Mutating a minibinder against a Vibrio ribosomal subunit interface protein

Our target is the ribosomal subunit interface protein from Vibrio: MNITSKGITLIESMTTLINDRFEHLKGHSPDVENVSCHIIYHESYQEFECELSIHHDKKNLFAKERGSEFRHAMLRAFSAMEHQLDKQKTQHSMKHENHPKGLTPVIDGQE

Our starting minibinder is: QSPDALVAEVKRYMPKMSSRRLSNMGPAFPGDDPETGLRIMRAIARAFARRGDRRSARRMRRLARRRYRSVQ

Computed backbone of the complex, before any changes:
Amino acid sequence: MNITSKGITLIESMTTLINDRFEHLKGHSPDVENVSCHIIYHESYQEFECELSIHHDKKNLFAKERGSEFRHAMLRAFSAMEHQLDKQKTQHSMKHENHPKGLTPVIDGQE
Amino acid sequence: QSPDALVAEVKRYMPKMSSRRLSNMGPAFPGDDPETGLRIMRAIARAFARRGDRRSARRMRRLARRRYRSVQ
């Protein structure tokens, strides 16, 4: 996992918390790859931002969340990523069940 | 990690931080433990005071009061 920051100094406790959430994410979806986490403090808005980027199931997924504190922004970003992974699994399953090559939808539903 | 350990860690990093980074660290740690967040912000305010930066120390103390009113 690659962890970077802008506008704030990352201390060990911050990176430990991020790595703990990453282990939770791997428990949810073991096949995640190329995970990166970028923590940004926006001084003008006094707001933390956490950006997550992962590769899973041949796709790049991205989550970005904000909060008034580091932990809030970070936890929301990991939660949003879990939801995207859940949605991807559902959409992937439905895509495999549909056989789009042999069916052309009737445009505008005219019968 | 214990609250005392986190406060000690932040204090260990303080001498290495510019005033800008030190100021930005203040709001980072309210988390689930407002008392620890307050302790950190007060330690940062004292660090600013030791540097002779009375304005930043005062600003940090005001921010702490605003964020942690329920524990003060």
């Amino acid at each position: 996992m690659n962890i970077t920051s802008k506008g704030i100094t990352l201390i060990e406790s911050m990176t430990t918390l991020i790595n703990d959430r990453f282990e939770h994410l791997k428990g949810h979806s073991p096949d995640v790859e190329n995970v990166s986490c970028h923590i940004i403090y926006h001084e003008s808005y006094q707001e933390f931002e956490c950006e997550l980027s992962i590769h899973h199931d041949k796709k790049n997924l991205f989550a970005k969340e904000r909060g008034s504190e580091f932990r809030h922004a970070m936890l929301r970003a990991f939660s949003a990523m879990e939801h995207q992974l859940d949605k991807q699994k559902t959409q992937h399953s439905m895509k495999h069940e549909n056989h789009p090559k042999g069916l052309t939808p009737v445009i505008d539903g005219q019968e | 990690q214990s609250p005392d350990a986190l406060v000690a860690e932040v204090k260990r990093y303080m001498p290495k931080m510019s005033s800008r980074r030190l100021s930005n660290m203040g709001p980072a740690f309210p988390g689930d433990d407002p008392e620890t967040g307050l302790r950190i912000m007060r330690a940062i305010a004292r660090a600013f005071a030791r540097r002779g930066d009375r304005r930043s120390a005062r600003r940090m103390r005001r921010l702490a009061r605003r964020r942690y009113r329920s524990v003060q």

Every structure and effect here comes from a computational prediction of the interface, and none has been confirmed by experiment.

Step 1. We begin in a binder loop, with D to E at position 32, where the aspartate forms a salt bridge with target R71. The mutation is predicted to be roughly neutral, so we keep the starting design. Glutamate only grazes R71, and binder M25 loses contact with target M14, which suggests that neither interaction is decisive.

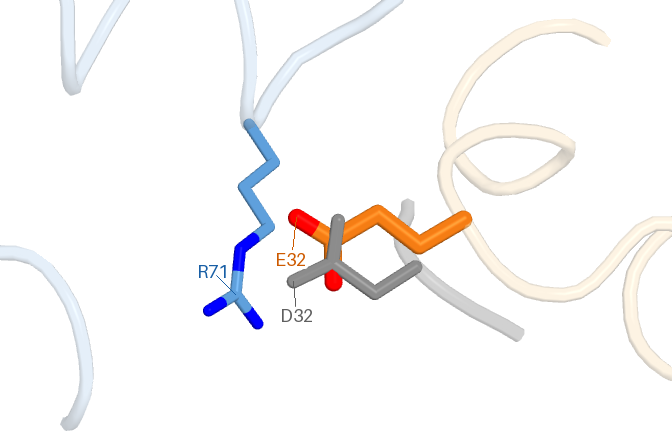
D to E at position 32 beside target R71, with the old side chain gray, the new one orange and target residues blue. The close-ups each come from a single predicted structure, whose polar contacts are dashed; the text follows the consensus of the predictions, so the two can differ.

Step 2. In the same loop we try P to G at position 30, whose proline rests against target E69. This is predicted to be beneficial and becomes the best design so far. Glycine hardly reaches E69, so the contacts don't explain the gain. Perhaps a freer backbone lets the loop settle more comfortably.

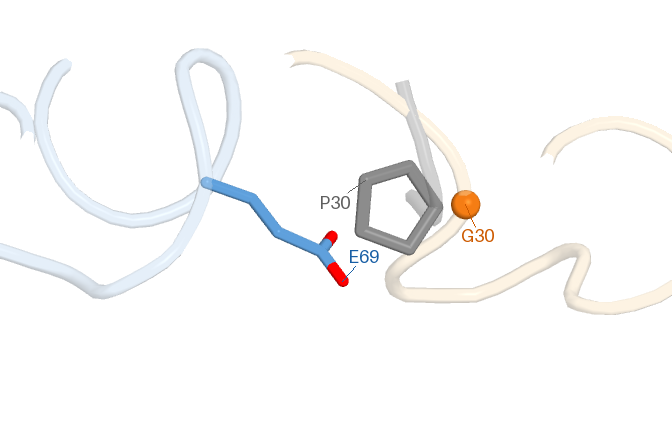
P to G at position 30, with target E69.

Step 3. Now we combine R to Y at position 20, P to W at position 27 and R to N at position 67. In helix 2, R20 makes a salt bridge with target E43, and P27 lies against target Y41 and F48. In helix 4, R67 skims target S68 and E69. By the model, this variant is far less likely to bind, and we drop it. It cannot be placed reliably on the target. Lost charge or tryptophan's bulk could be responsible.

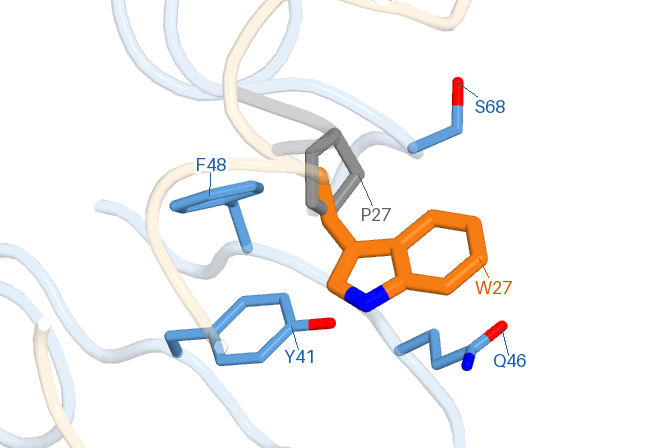
P to W at position 27, with target Y41, Q46, F48 and S68.

Step 4. Over in helix 1, take Y to I at position 13. The tyrosine contacts target I11 and hydrogen bonds to the backbone of target E12. The prediction is strongly deleterious, so tyrosine stays. Isoleucine still meets I11 but has no hydroxyl for the hydrogen bond. Hydrophobic contact alone seems insufficient here.

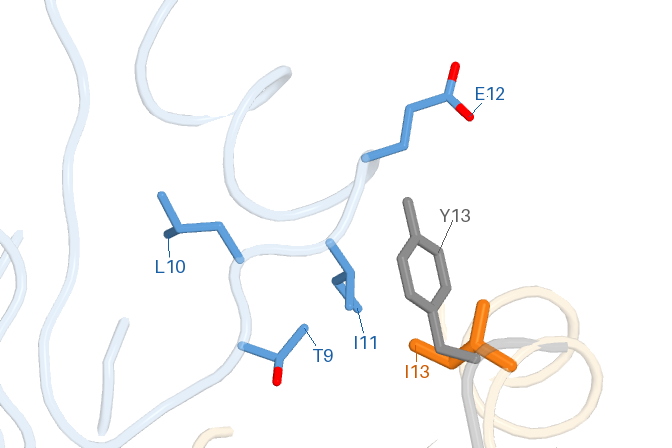
Y to I at position 13, with target T9, L10, I11 and E12.

Step 5. Next come G to P at position 30, G to Q at position 31 and L to V at position 63. G30 brushes target E69, G31 bonds to it through the binder's backbone, and L63 in helix 4 has no lasting target contact. Together they are predicted to be strongly deleterious, and we keep none. The backbone bond survives, while binder M25 shifts from target T9 to I11. Restoring proline undoes an earlier gain, but either of the other mutations may also contribute.

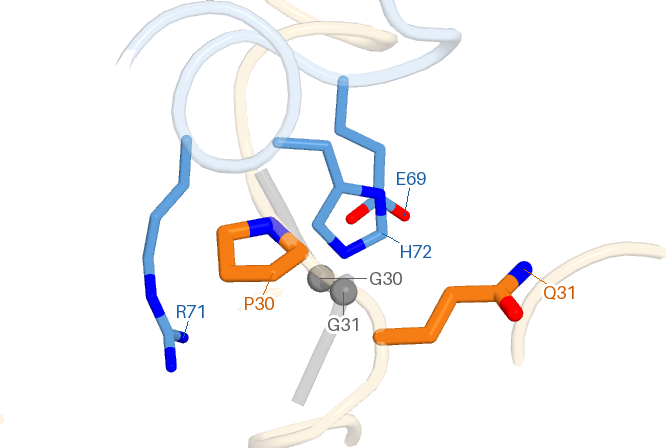
G to P at position 30 and G to Q at position 31, with target E69, R71 and H72.

Step 6. Consider E to N at position 9, R to F at position 21 and N to Q at position 24. From helix 1, E9 lies along target I11, E12 and S13, hydrogen bonding to the last two. In helix 2, R21 contacts target G7 and I8, while N24 touches target Y41 and bonds to E43 and the G7 backbone. Binding becomes far less likely in the model, so we move on. No dependable pose emerges, plausibly because two sets of hydrogen bonds are disturbed at once.

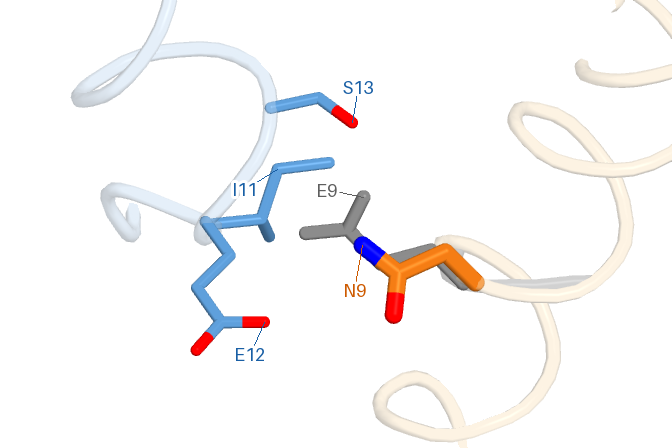
E to N at position 9, overlaid on the earlier pose, with target I11, E12 and S13.

Step 7. What about R to I at position 67 alone? This arginine only lightly touches target S68 and E69. The mutation is predicted to be strongly deleterious, and we retain arginine. The binder's placement becomes uncertain, which such faint contacts don't explain. Positive charge near the acidic E69 may matter more than direct contact.

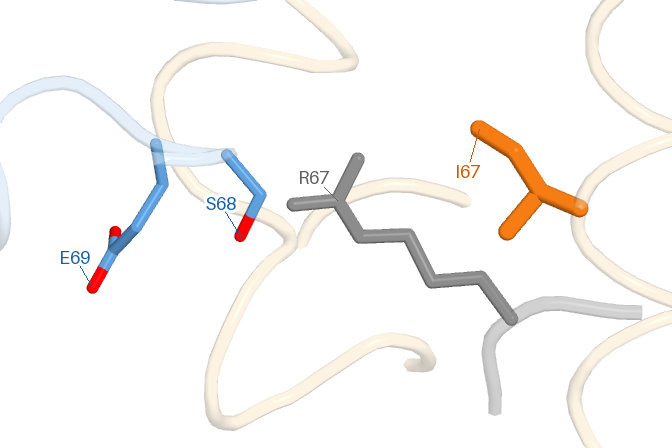
R to I at position 67, with target S68 and E69.

Step 8. Here we make E to R at position 9, R to H at position 20 and N to L at position 24. E9 bonds to target E12 and S13, R20 pairs with target E43, and N24 links target G7 and E43. The model finds this variant much less likely to bind, and we discard it. There is no trustworthy pose to inspect, but all three replacements could disrupt polar contacts.

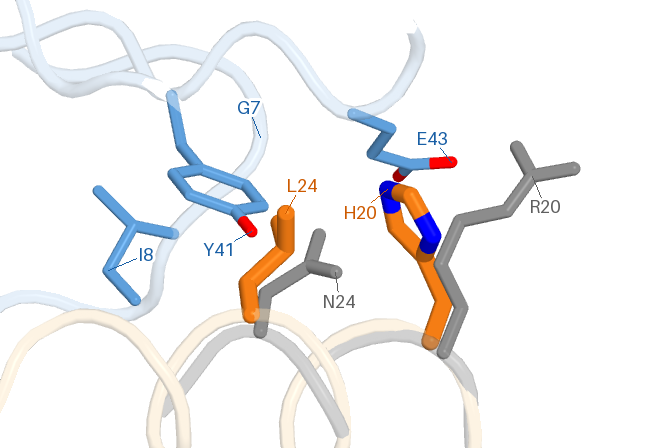
N to L at position 24 and R to H at position 20, overlaid on the earlier pose, with target G7, I8, Y41 and E43.

Step 9. We try R to M at position 20, R to H at position 67 and Y to N at position 68. R20 pairs with target E43, R67 grazes target S68 and E69, and the binder's loop residue Y68 has no steady target partner. The set is predicted to be strongly deleterious and is left behind. Methionine scarcely reaches E43, histidine makes no stable contact, and binder N24 also lets go of E43. Losing both grips on that glutamate is a plausible cause.

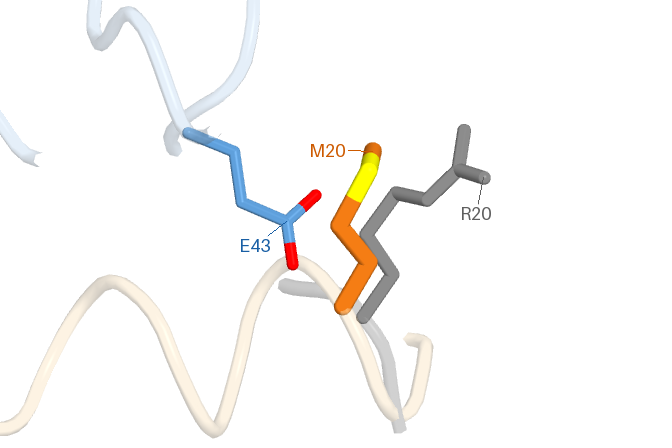
R to M at position 20, with target E43.

Step 10. Now take P to M at position 27, where proline sits against target Y41 and F48. By the model, this design is more likely to bind, and we carry it forward. Methionine keeps contact with Y41, though not F48, so added contacts aren't the explanation. Its flexible hydrophobic chain may fit the aromatic surface better, or removing proline may relax helix 2.

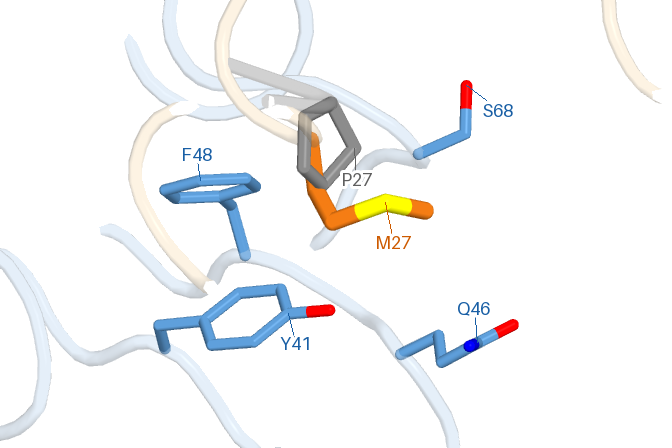
P to M at position 27, with target Y41, Q46, F48 and S68.

Step 11. One turn back along that helix is N to Y at position 24. The asparagine touches target Y41 and hydrogen bonds to target G7 and E43. The predicted effect is strongly deleterious, so N24 remains. The model finds no convincing placement. A large ring probably cannot reproduce the small amide's two-way bonding.

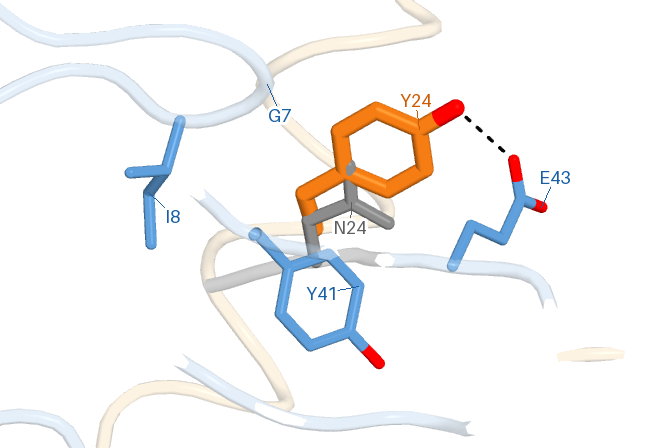
N to Y at position 24, with target G7, I8, Y41 and E43.

Step 12. We combine E to V at position 9, N to E at position 24 and G to K at position 31. On the target, E9 bonds to E12 and S13, N24 to G7 and E43, and G31 to E69. This variant is far less likely to bind, by the model, and we set it aside. Its pose is unresolved. Valine's side chain cannot hydrogen bond, and the new glutamate might repel target E43, but we cannot separate the effects.

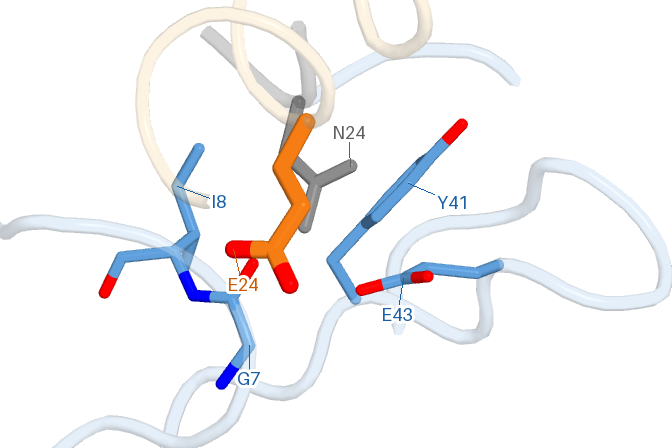
N to E at position 24, overlaid on the earlier pose, with target G7, I8, Y41 and E43.

Step 13. Next is M to L at position 25, in helix 2, where methionine nestles against target I8, T9 and M14. The prediction is about neutral, leaving the best design so far unchanged. Leucine contacts target I8 and I11, and binder M27 picks up target F48. It looks like an even trade of hydrophobic contacts.

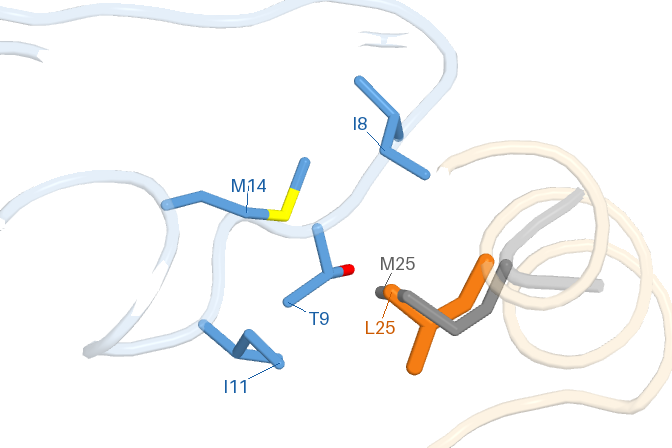
M to L at position 25, with target I8, T9, I11 and M14.

Step 14. We turn to R to N at position 20, changing only the salt bridge partner of target E43. This is predicted to be strongly deleterious, and arginine stays. Asparagine finds no lasting contact, the binder shifts, and its M25 loses target M14. Arginine's reach and charge probably help anchor the pose.

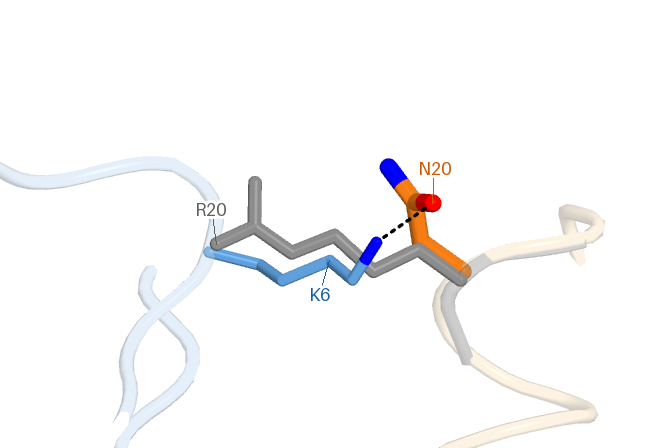
R to N at position 20, with the old binder overlaid on the new pose and target K6 drawn.

Step 15. Take M to L at position 25, F to L at position 48 and V to L at position 71. M25 contacts target I8, T9 and M14. The binder's own F48, in helix 3, and V71, in its tail, have no steady target contact. The combination is predicted to be beneficial, and we adopt all three. L25 meets target I11, binder M27 gains target F48, and the other two leucines stay off the interface. Since the mutation at 25 was neutral alone, those two probably contribute, perhaps through the binder's own packing.

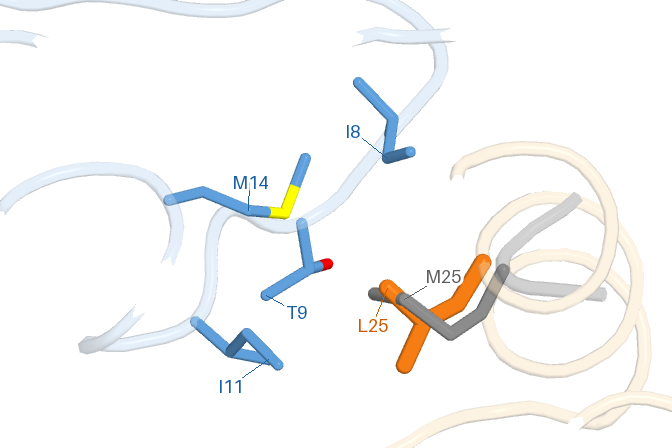
M to L at position 25, with target I8, T9, I11 and M14.

Step 16. We try E to N at position 9, G to Y at position 30 and R to N at position 59. E9 bonds to target E12 and S13, G30 now has no stable target contact, and R59 in helix 4 brushes target Q46. The model makes binding much less likely, so we pass on these. No reliable pose results. Losing E9 is a reasonable suspect, though it has never been changed alone.

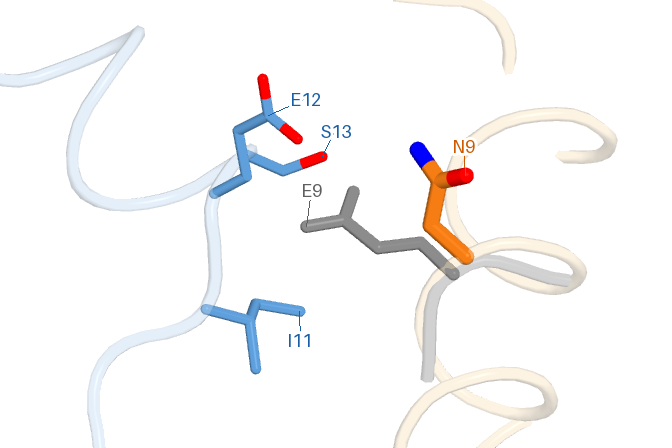
E to N at position 9, overlaid on the earlier pose, with target I11, E12 and S13.

Step 17. Consider L to F at position 6, M to I at position 17 and R to K at position 59. L6 in helix 1 skims target I11 and S13, the loop residue M17 leans on target T9, and R59 grazes target Q46. The trio is predicted to be strongly deleterious and is not kept. F6 presses on S13, I17 holds T9, and K59 has no steady partner. Binder L25 gains target I8, while binder F29 loses target I11. That loss may matter, but these modest shifts don't clearly explain the drop.

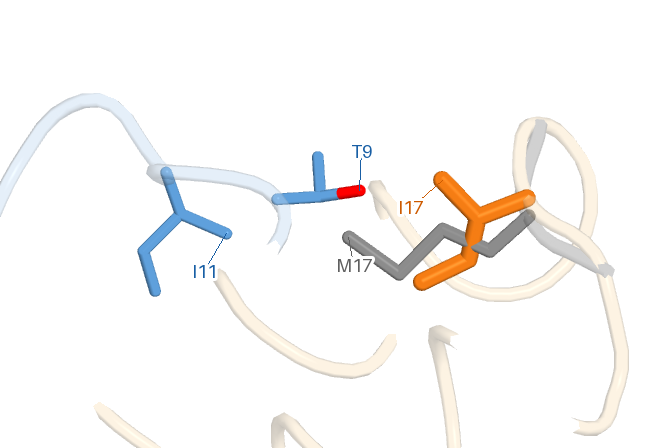
M to I at position 17, with target T9 and I11.

The best design overall comes from step 15 and, by the model, is far more likely to bind than the start, with a confidently predicted interface. It carries L25, M27, G30, L48 and L71: QSPDALVAEVKRYMPKMSSRRLSNLGMAFGGDDPETGLRIMRAIARALARRGDRRSARRMRRLARRRYRSLQ

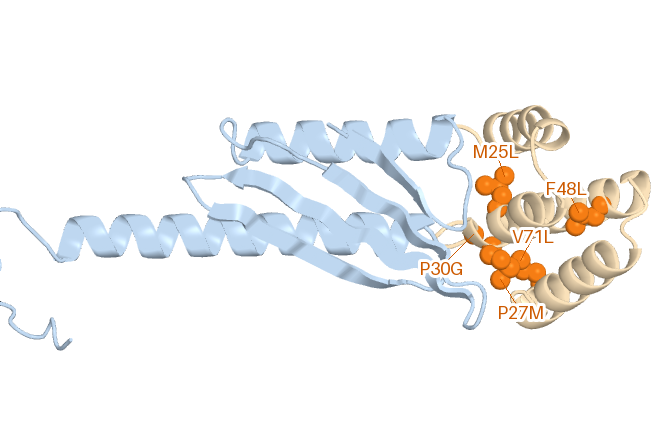
The final complex, with the target pale blue, the binder pale orange and side chains that differ from the start as orange spheres.

So what does this target want? The predictions favor precise polar contacts around a hydrophobic center. Single mutations make the clearest case for four binder residues: a long, positive R20 for target E43, a compact amide at N24 bridging target G7 and E43, a hydrogen-bonding aromatic at Y13 for target I11 and the E12 backbone, and R67 near target S68 and E69. Binder E9, bonding to target E12 and S13, also looks valuable, though that evidence comes only from combined mutations.

In the center, the predictions favor methionine over proline at binder position 27, against target Y41, Q46 and F48, and accept leucine or methionine at 25. Binder A28 meets target F48 and the F70 backbone, and F29 covers target I11 and M14, although neither is tested here. Glycine is preferred to proline at binder position 30, and the salt bridge at 32 appears dispensable. By the model, we should avoid removing the charge at 20 or 67, putting a bulky ring at 24, or trading the tyrosine at 13 for hydrophobic contact alone.